# Fitting an antibody to a DjlA-like domain

A proline sat between a glycine and a leucine in one loop of the target, a bacterial co-chaperone DjlA N-terminal domain-containing protein. Around that loop lay acidic side chains and nonpolar stretches of helix, and this surface faced an antibody Fv.

Target sequence: MSDSSTIGIHRALIFIMVVTSAADGDMSDRELSAIGESIRLLPVFADFDTDKIAQIANECVDLLQEESGLDTVLGLAKAALNPWRFRETAYALACEIAAMDGPLTNEENRLLELIRIELELGRLSAAAIERCVRARHTTVENANR

Starting Fv: VH: EVQLVQSGAEVKKPGESLKISCKGSGYVFILTDIHWVRQAPGQRLEWMGSISSLDGDPAYNQKFKDRFVFSLDTSVSTAYLQISSLKAEDTAVYYCARRKKYSFAYWGQGTTVTVSS VL: DIQMTQSPSSVSASVGDRVTITCSASQGISNYLNWYQQKPGKAPKLLIYHVSRLQSGVPSRFSGSGSGTDFTLTISSLQPEDFATYYCQYITNYVATFGGGTKLEIK

Here is the predicted structure of the unmutated complex.
């Protein structure tokens, strides 16, 4: 599945989640836990050492702080997400991270749109993923709004 | 560590202009919006609006649509608030803040602006 | 337009007292209601977000509650460093509305 000249699928998926969490220089324990919970039952991560999440997240944060860091991170992720279906997985994980702790902010909506465009997802695919994630985050509090 | 560092205090006369800077560090500047908040002496905090760090689009509270302009220079991770045709009622402390989800978790130290004859 | 009204506008209290500050919305709002502490000459500091969630580094003597139109901030045992002005805030994607503030003074 992975190309030996790329960062690999696991790193790419984690990079996309880190970008979406709007990292504050270091990943908080809450943000790292959210990433861990998002991937725990995913088949692509079945053989992944979850102890490496913090290391990979910090690598991403360091890259994001460099000149043109966002473009670099998204480019590295896109190159590693060769099988088209993993781009859908990446987008779903980004939406899950963004949906934490309430409705999407305008910042998160803009960022998810950028990720969609960079990963070359069509609007129908993205809308289906967004709707699925919204359904998973429905609460008694927000069900009638 | 996330920091928002604002430019120093300004003393101005009515009719002049000023430009307040807010430099962000310790986070990825382009991933978050910058918000501006005004506090006149002895008064409440007033949200003035925000600017998208990603696309540079400002959104103003209707009260602050005139004479107030938000801008960015992403190459130096800095947001700006420009106030033109200054009036005495513009005397206030101006804060920049960074939004995290649905709260302002990070604030600049404030820039005191005094407008007097 | 939703207005946020705080009461009382000021309160005098002694160290060790329990203090409750209220914030009322002019109509029902979602639970994106926050509390900030501001000391003279300083920027506001986030204390509580989403009605009742304590911001990191904030002492557990601070708590928040409420829903709909009525929200409260409670300090269970007042400390000398708690003398400040407290603001509630309702926030959406489009607006951020602050209450009028409550000044907490030492008796």
């Amino acid at each position: 599945m992975s190309d030996s000249s790329t960062i690999g699928i696991h790193r790419a998926l984690i990079f996309i989640m880190v970008v979406t969490s709007a990292a504050d220089g270091d990943m908080s324990d809450r943000e790292l836990s959210a990433i861990g919970e998002s991937i725990r039952l995913l088949p692509v991560f079945a053989d992944f050492d979850t102890d490496k999440i913090a290391q990979i997240a910090n690598e991403c944060v360091d890259l994001l702080q460099e000149e043109s860091g966002l473009d670099t991170v998204l480019g590295l992720a896109k190159a590693a997400l060769n099988p088209w279906r993993f781009r859908e997985t990446a987008y779903a994980l980004a939406c899950e991270i963004a949906a934490m702790d309430g409705p999407l902010t305008n910042e998160e909506n803009r960022l998810l749109e950028l990720i969609r465009i960079e990963l070359e997802l069509g609007r129908l695919s993205a809308a289906a993923i967004e709707r699925c994630v919204r359904a998973r985050h429905t609460t008694v509090e927000n069900a009638n709004r | 560590e996330v920091q928002l560092v604002q430019s120093g205090a300004e003393v101005k006369k009515p009719g002049e202009s000023l430009k307040i800077s807010c430099k962000g560090s310790g986070y990825v500047f382009i991933l978050t919006d910058i918000h501006w908040v005004r506090q006149a002496p002895g008064q409440r905090l007033e949200w003035m609006g925000s600017i998208s760090s990603l696309d540079g689009d400002p959104a103003y509270n209707q009260k602050f649509k005139d004479r107030f302009v938000f801008s960015l220079d992403t190459s130096v991770s800095t947001a700006y608030l420009q106030i033109s045709s200054l009036k005495a009622e513009d005397t206030a402390v101006y804060y920049c803040a960074r939004r995290k989800k649905y709260s302002f978790a990070y604030w600049g130290q404030g820039t005191t602006v005094t407008v007097s004859s | 337009d939703i207005q946020m009204t705080q009461s009382p506008s000021s309160v005098s209290a002694s160290v060790g007292d329990r203090v409750t500050i209220t914030c009322s919305a002019s109509q029902g709002i979602s639970n994106y209601l926050n509390w900030y502490q501001q000391k003279p000459g300083k920027a506001p500091k986030l204390l509580i977000y989403h009605v009742s969630r304590l911001q990191s580094g904030v002492p557990s003597r601070f708590s928040g509650s409420g829903s709909g139109t009525d929200f409260t901030l409670t300090i269970s045992s007042l400390q000398p460093e708690d003398f400040a002005t407290y603001y509630c805030q309702y926030i959406t994607n489009y607006v951020a509305t602050f209450g009028g503030g409550t000044k907490l003074e030492i008796k």

All structures and binding effects were computed rather than measured, and may be mistaken. Numbering runs sequentially along each chain. Residues marked VH or VL belong to the antibody, and all others to the target. Each step was compared with the best design so far, called the reference.

## Step 1: VH 54 and VH 102

Methionine in place of VH Leu54, with tryptophan in place of VH Tyr102, was computed to favor binding. The CDR-H2 methionine lay against Arg110, as leucine had. In CDR-H3, tryptophan kept the hydrogen bond to the Pro103 backbone but traded the one to Leu104 for close contact with that residue. Broader coverage of the loop may have helped, as may a new salt bridge from VH Arg99 to Glu107. Both mutations entered the reference.

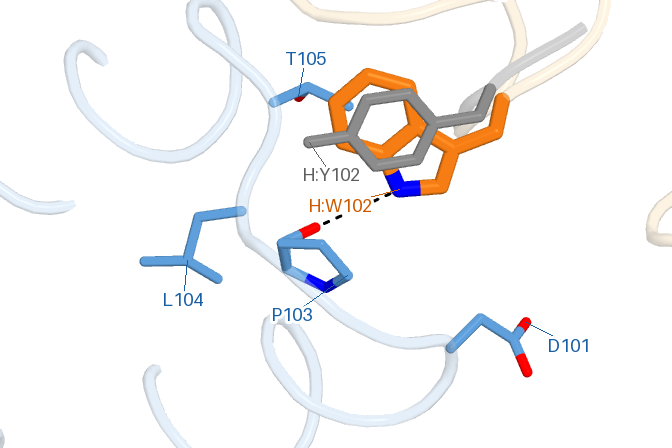
Tryptophan in place of VH Tyr102 near Asp101, Pro103, Leu104 and Thr105, with the old side chain gray, the new one orange and target residues blue. The close-ups each come from a single predicted structure, whose polar contacts are dashed; a bond that most other predictions lack is treated as absent in the text.

## Step 2: VH 33 and VH 102

With alanine in place of VH Asp33 and methionine in place of VH Trp102, the target was predicted to find a tighter partner. The CDR-H1 aspartate had formed a salt bridge with Arg110 but sat beside the likewise negative Glu107. Alanine still touched Glu107, without the charge. Methionine retained only the contact with Pro103, so relief of repulsion seemed the likelier explanation. Both were carried forward.

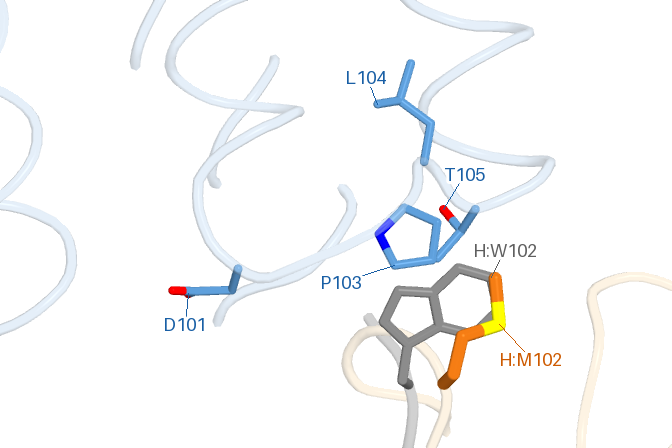
Methionine in place of VH Trp102 near Asp101, Pro103, Leu104 and Thr105.

## Step 3: VL 91 and VL 96

After methionine in place of VL Ile91 and valine in place of VL Ala96, predicted binding improved. Neither CDR-L3 position held steady contact with the target before or after. VH Met102 now reached Thr105, suggesting an indirect effect on the neighboring loop. Both mutations joined the reference.

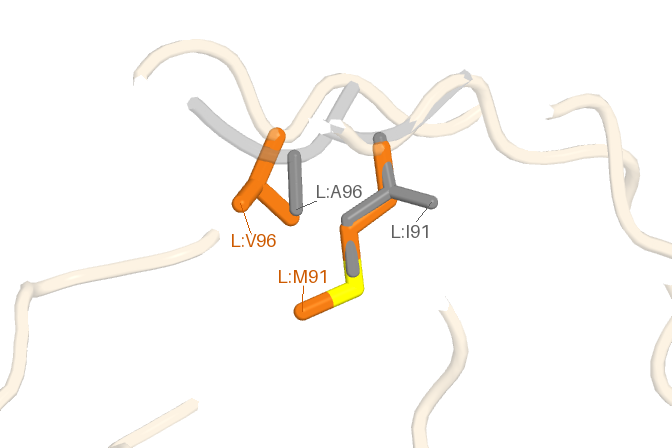
Methionine in place of VL Ile91 and valine in place of VL Ala96, with no target residue near enough to draw.

## Step 4: VH 28 and VH 98

Prolines in place of VH Val28 and VH Arg98 were computed to be unfavorable for binding. Valine had nestled among Ala22, Val61 and Leu64, whereas proline reached only Leu64. Arginine's hydrogen bonds to the backbone of Asp24 and Gly25, which proline cannot donate, disappeared. Either loss could have mattered, and the reference stood.

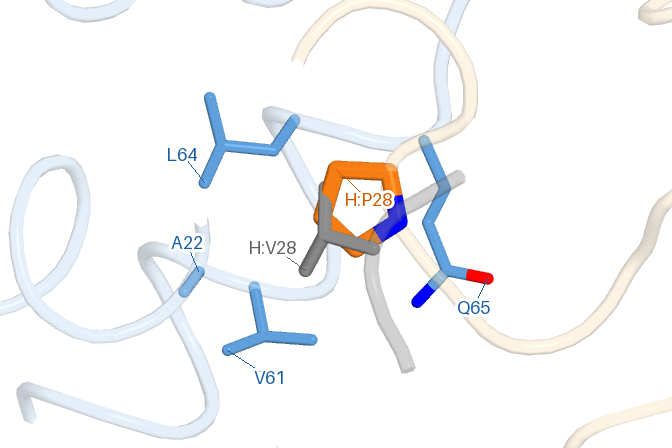
Proline in place of VH Val28 near Ala22, Val61, Leu64 and Gln65.

## Step 5: VH 26 and VH 32

Given glutamate in place of VH Gly26 and isoleucine in place of VH Thr32, the target was expected to find a looser partner. Glycine had grazed Asp26, while glutamate made no steady contact. Isoleucine met Ala23, as threonine had. VH Tyr27 gained contacts, but VH Arg98 lost its bond to Asp24, so CDR-H1 may have settled differently. Neither mutation was kept.

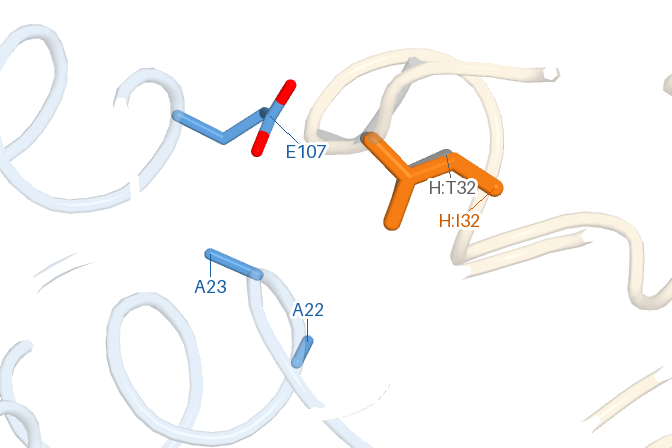
Isoleucine in place of VH Thr32 near Ala22, Ala23 and Glu107.

## Step 6: VH 31 and VL 93

Following phenylalanine in place of VH Leu31 and aspartate in place of VL Asn93, predicted binding fell sharply. Leucine had fitted against Val19, Ala22, Ala23 and Leu70; the ring left Val19 and reached Leu64. Aspartate, whose charged side chain cannot donate a hydrogen bond, lost asparagine's bond to the Leu104 backbone and brought negative charge near Glu107. The pair was discarded.

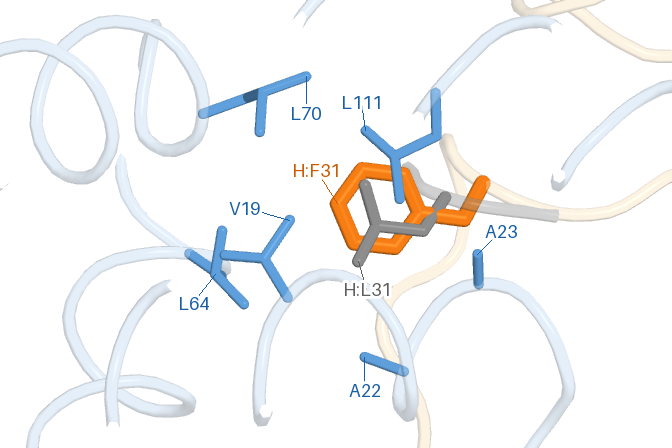
Phenylalanine in place of VH Leu31 among Val19, Ala22, Ala23, Leu64, Leu70 and Leu111.

## Step 7: VH 31 and VH 32

Phenylalanine in place of VH Leu31, with histidine in place of VH Thr32, was computed to be strongly unfavorable for binding. Histidine preserved the contact with Ala23, while phenylalanine exchanged Ala23 for Leu111. As in step 6, VH Val28 lost Ala22 and VH Arg98 lost its bond to Asp24, suggesting that the larger ring displaced its neighbors. The reference stayed.

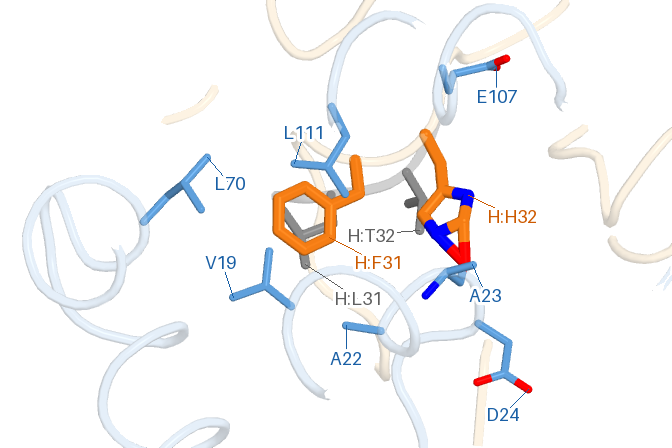
Phenylalanine in place of VH Leu31 and histidine in place of VH Thr32 near Val19, Ala22, Ala23, Leu70 and Glu107.

## Step 8: VH 98 and VH 100

With proline in place of VH Arg98 and tyrosine in place of VH Lys100, the target was predicted to find a much looser partner. The arginine's bonds to the target backbone vanished again. Lysine, though near the positive Arg30, had paired with Glu31; tyrosine instead rested on Ala23, Asp24 and Gly25. Stripping two positive charges from CDR-H3 probably suited this acidic region poorly. Neither was retained.

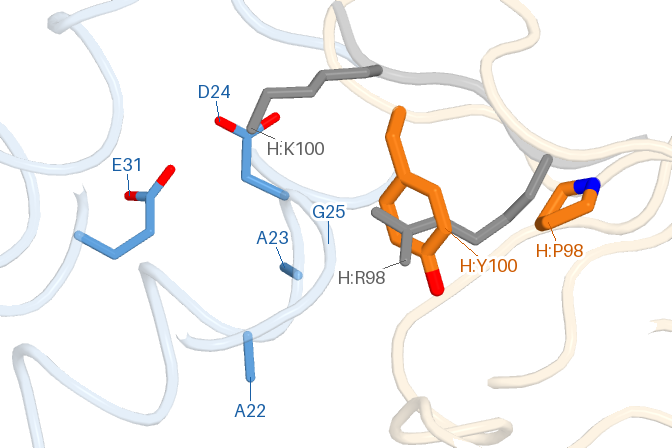
Proline in place of VH Arg98 and tyrosine in place of VH Lys100 near Ala22, Ala23, Asp24, Gly25 and Glu31.

## Step 9: VH 102 and VL 92

After phenylalanine in place of VH Met102 and aspartate in place of VL Thr92, modelled binding declined. Phenylalanine added Leu104 to methionine's contacts with Pro103 and Thr105, while VH Lys101 lost some contact with Gly102. VL 92 made no steady contact in either form. These small changes did not clearly explain the result, and the reference remained.

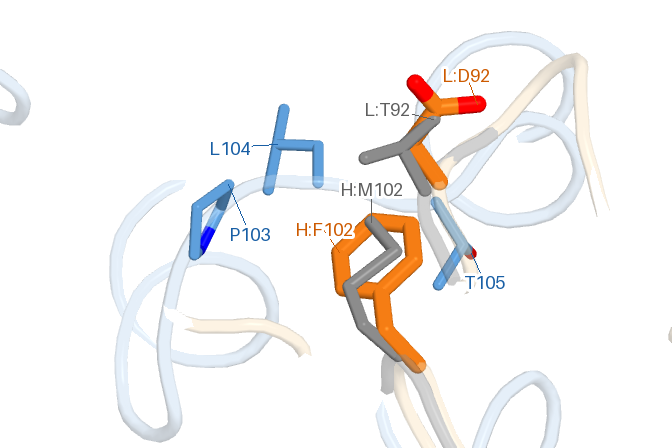
Phenylalanine in place of VH Met102, beside Pro103, Leu104 and Thr105, together with aspartate in place of VL Thr92.

## Step 10: VH 33 and VL 32

Serine in place of VH Ala33, with valine in place of VL Tyr32, was computed to work against binding. Serine added hydrogen bonds to Glu107, and valine in CDR-L1 still touched Pro103. However, VH Lys101 came away from Gly102, perhaps because the tyrosine had supported that arrangement. Both mutations were dropped.

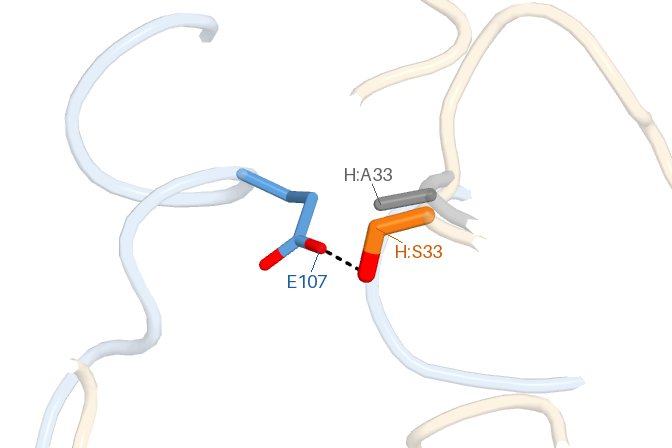
Serine in place of VH Ala33 beside Glu107.

## Step 11: VH 100 and VL 32

Given alanine in place of VH Lys100 and isoleucine in place of VL Tyr32, the target was expected to find a far looser partner. Alanine touched Asp24 but could not replace the salt bridge to Glu31. Isoleucine stayed on Pro103, yet VH Lys101 lost its bonds to the backbone of Ala98 and Gly102. The disturbance seemed to spread along CDR-H3, and the reference stood.

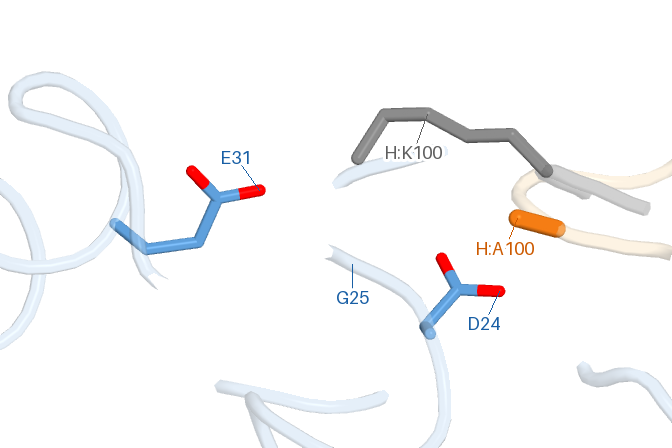
Alanine in place of VH Lys100 near Asp24, Gly25 and Glu31.

## Step 12: VH 28 and VH 106

Following alanine in place of VH Val28 and phenylalanine in place of VH Tyr106, predicted binding weakened. Either ring at the end of CDR-H3 only brushed Asp26. Alanine, like proline earlier, kept Leu64 but lost Ala22 and Val61, making reduced nonpolar contact the likelier cause. Neither was kept.

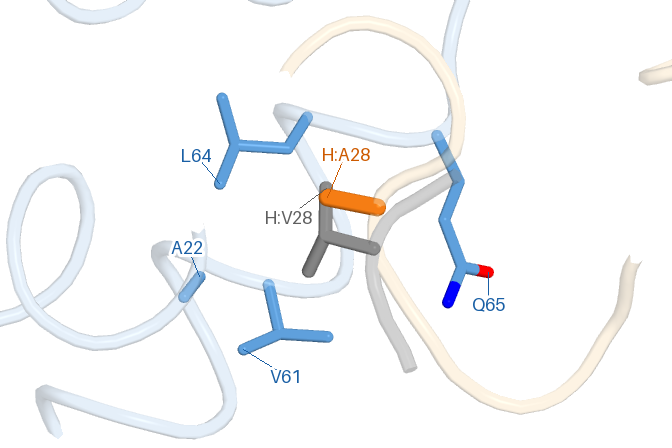
Alanine in place of VH Val28 near Ala22, Val61, Leu64 and Gln65.

## Step 13: VH 31 and VL 53

Alanine in place of VH Leu31, with lysine in place of VL Arg53, was computed to impair binding severely. The CDR-L2 arginine had only skimmed Asp101, and lysine made no steady contact. Alanine retained Ala22 but lost Val19, Ala23 and Leu70, probably leaving that hydrophobic patch underfilled. The pair was discarded.

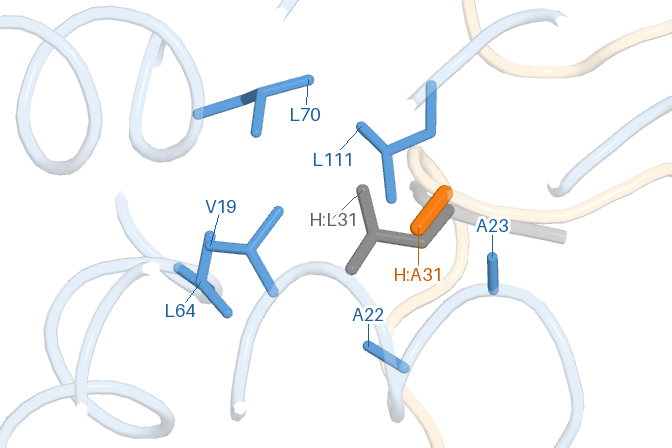
Alanine in place of VH Leu31 among Val19, Ala22, Ala23, Leu64, Leu70 and Leu111.

## Step 14: VH 31 and VL 32

With alanine in place of VH Leu31 and arginine in place of VL Tyr32, the target was predicted to find a much weaker partner. The Fv shifted on the target, and alanine touched only Leu111. Arginine left Pro103 and approached the similarly charged Arg145. Lost nonpolar contact and repulsion may both have contributed. The reference was unchanged.

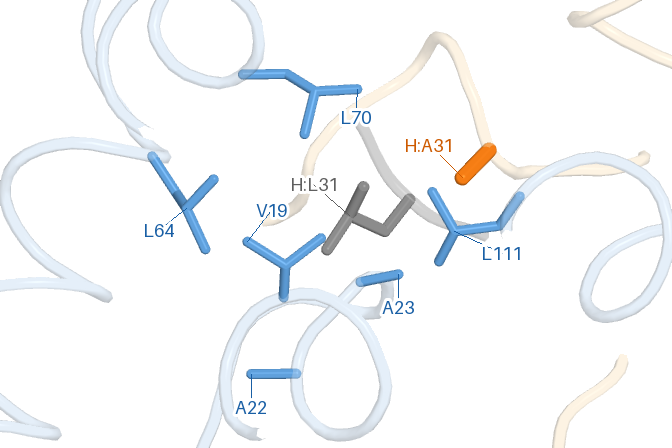
Alanine in place of VH Leu31, shown with Val19, Ala22, Ala23, Leu64, Leu70 and Leu111.

## Step 15: VH 100 and VL 32

After serine in place of VH Lys100 and proline in place of VL Tyr32, predicted binding was reduced. Serine bonded to the Asp24 backbone instead of pairing with Glu31, and proline kept contact with Pro103. VH Lys101 again lost its bonds to Ala98 and Gly102, suggesting that it depended on its surroundings. Neither mutation was retained.

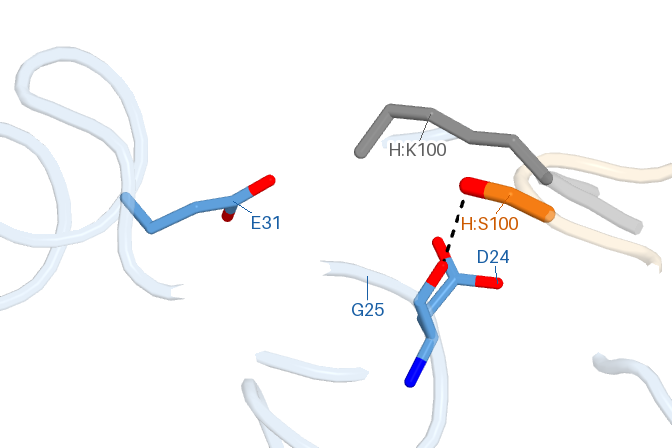
Serine in place of VH Lys100 near Asp24, Gly25 and Glu31.

## The resulting design

The best design came from step 3 and carried VH Ala33, VH Met54, VH Met102, VL Met91 and VL Val96. It was predicted to bind far better than the starting Fv, with a confidently modelled interface.

Final Fv: VH: EVQLVQSGAEVKKPGESLKISCKGSGYVFILTAIHWVRQAPGQRLEWMGSISSMDGDPAYNQKFKDRFVFSLDTSVSTAYLQISSLKAEDTAVYYCARRKKMSFAYWGQGTTVTVSS VL: DIQMTQSPSSVSASVGDRVTITCSASQGISNYLNWYQQKPGKAPKLLIYHVSRLQSGVPSRFSGSGSGTDFTLTISSLQPEDFATYYCQYMTNYVVTFGGGTKLEIK

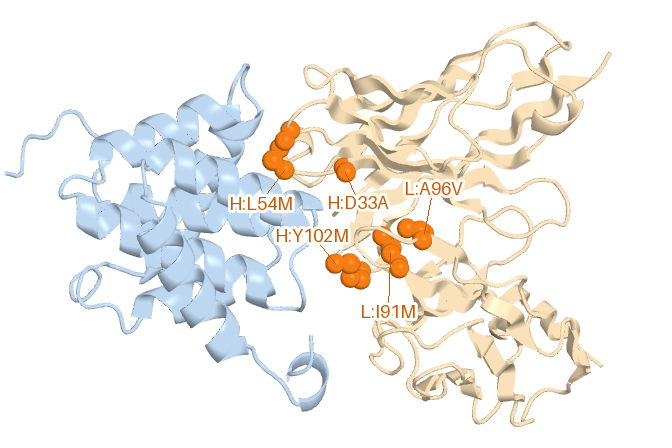
The final complex, with the target pale blue, the Fv pale orange and side chains that differ from the start as orange spheres.

## What the target wanted

Because the mutations came in pairs, each preference remained an inference. The predictions favored branched aliphatic side chains on the nonpolar helices: valine at VH 28 against Ala22, Val61 and Leu64, and leucine at VH 31 against Val19, Ala22, Ala23 and Leu70. Every design with phenylalanine or alanine at VH 31 fared much worse.

They also favored a basic CDR-H3. VH Arg98 bonded to the backbone of Asp24 and Gly25, while VH Arg99, VH Lys100 and VH Lys101 paired with Glu107, Glu31 and Glu108, respectively. Around the Pro103 loop, the preferred design used methionine at VH 102, tyrosine at VL 32 and a hydrogen-bonding asparagine at VL 93. Near Glu107 and Arg110, it used a small nonpolar alanine at VH 33 and methionine at VH 54.

The predictions argued against acidic side chains near Glu107, proline at VH 28 or VH 98, and removing the charge at VH 100 or the ring at VL 32. New local contacts offered little when neighboring residues lost theirs.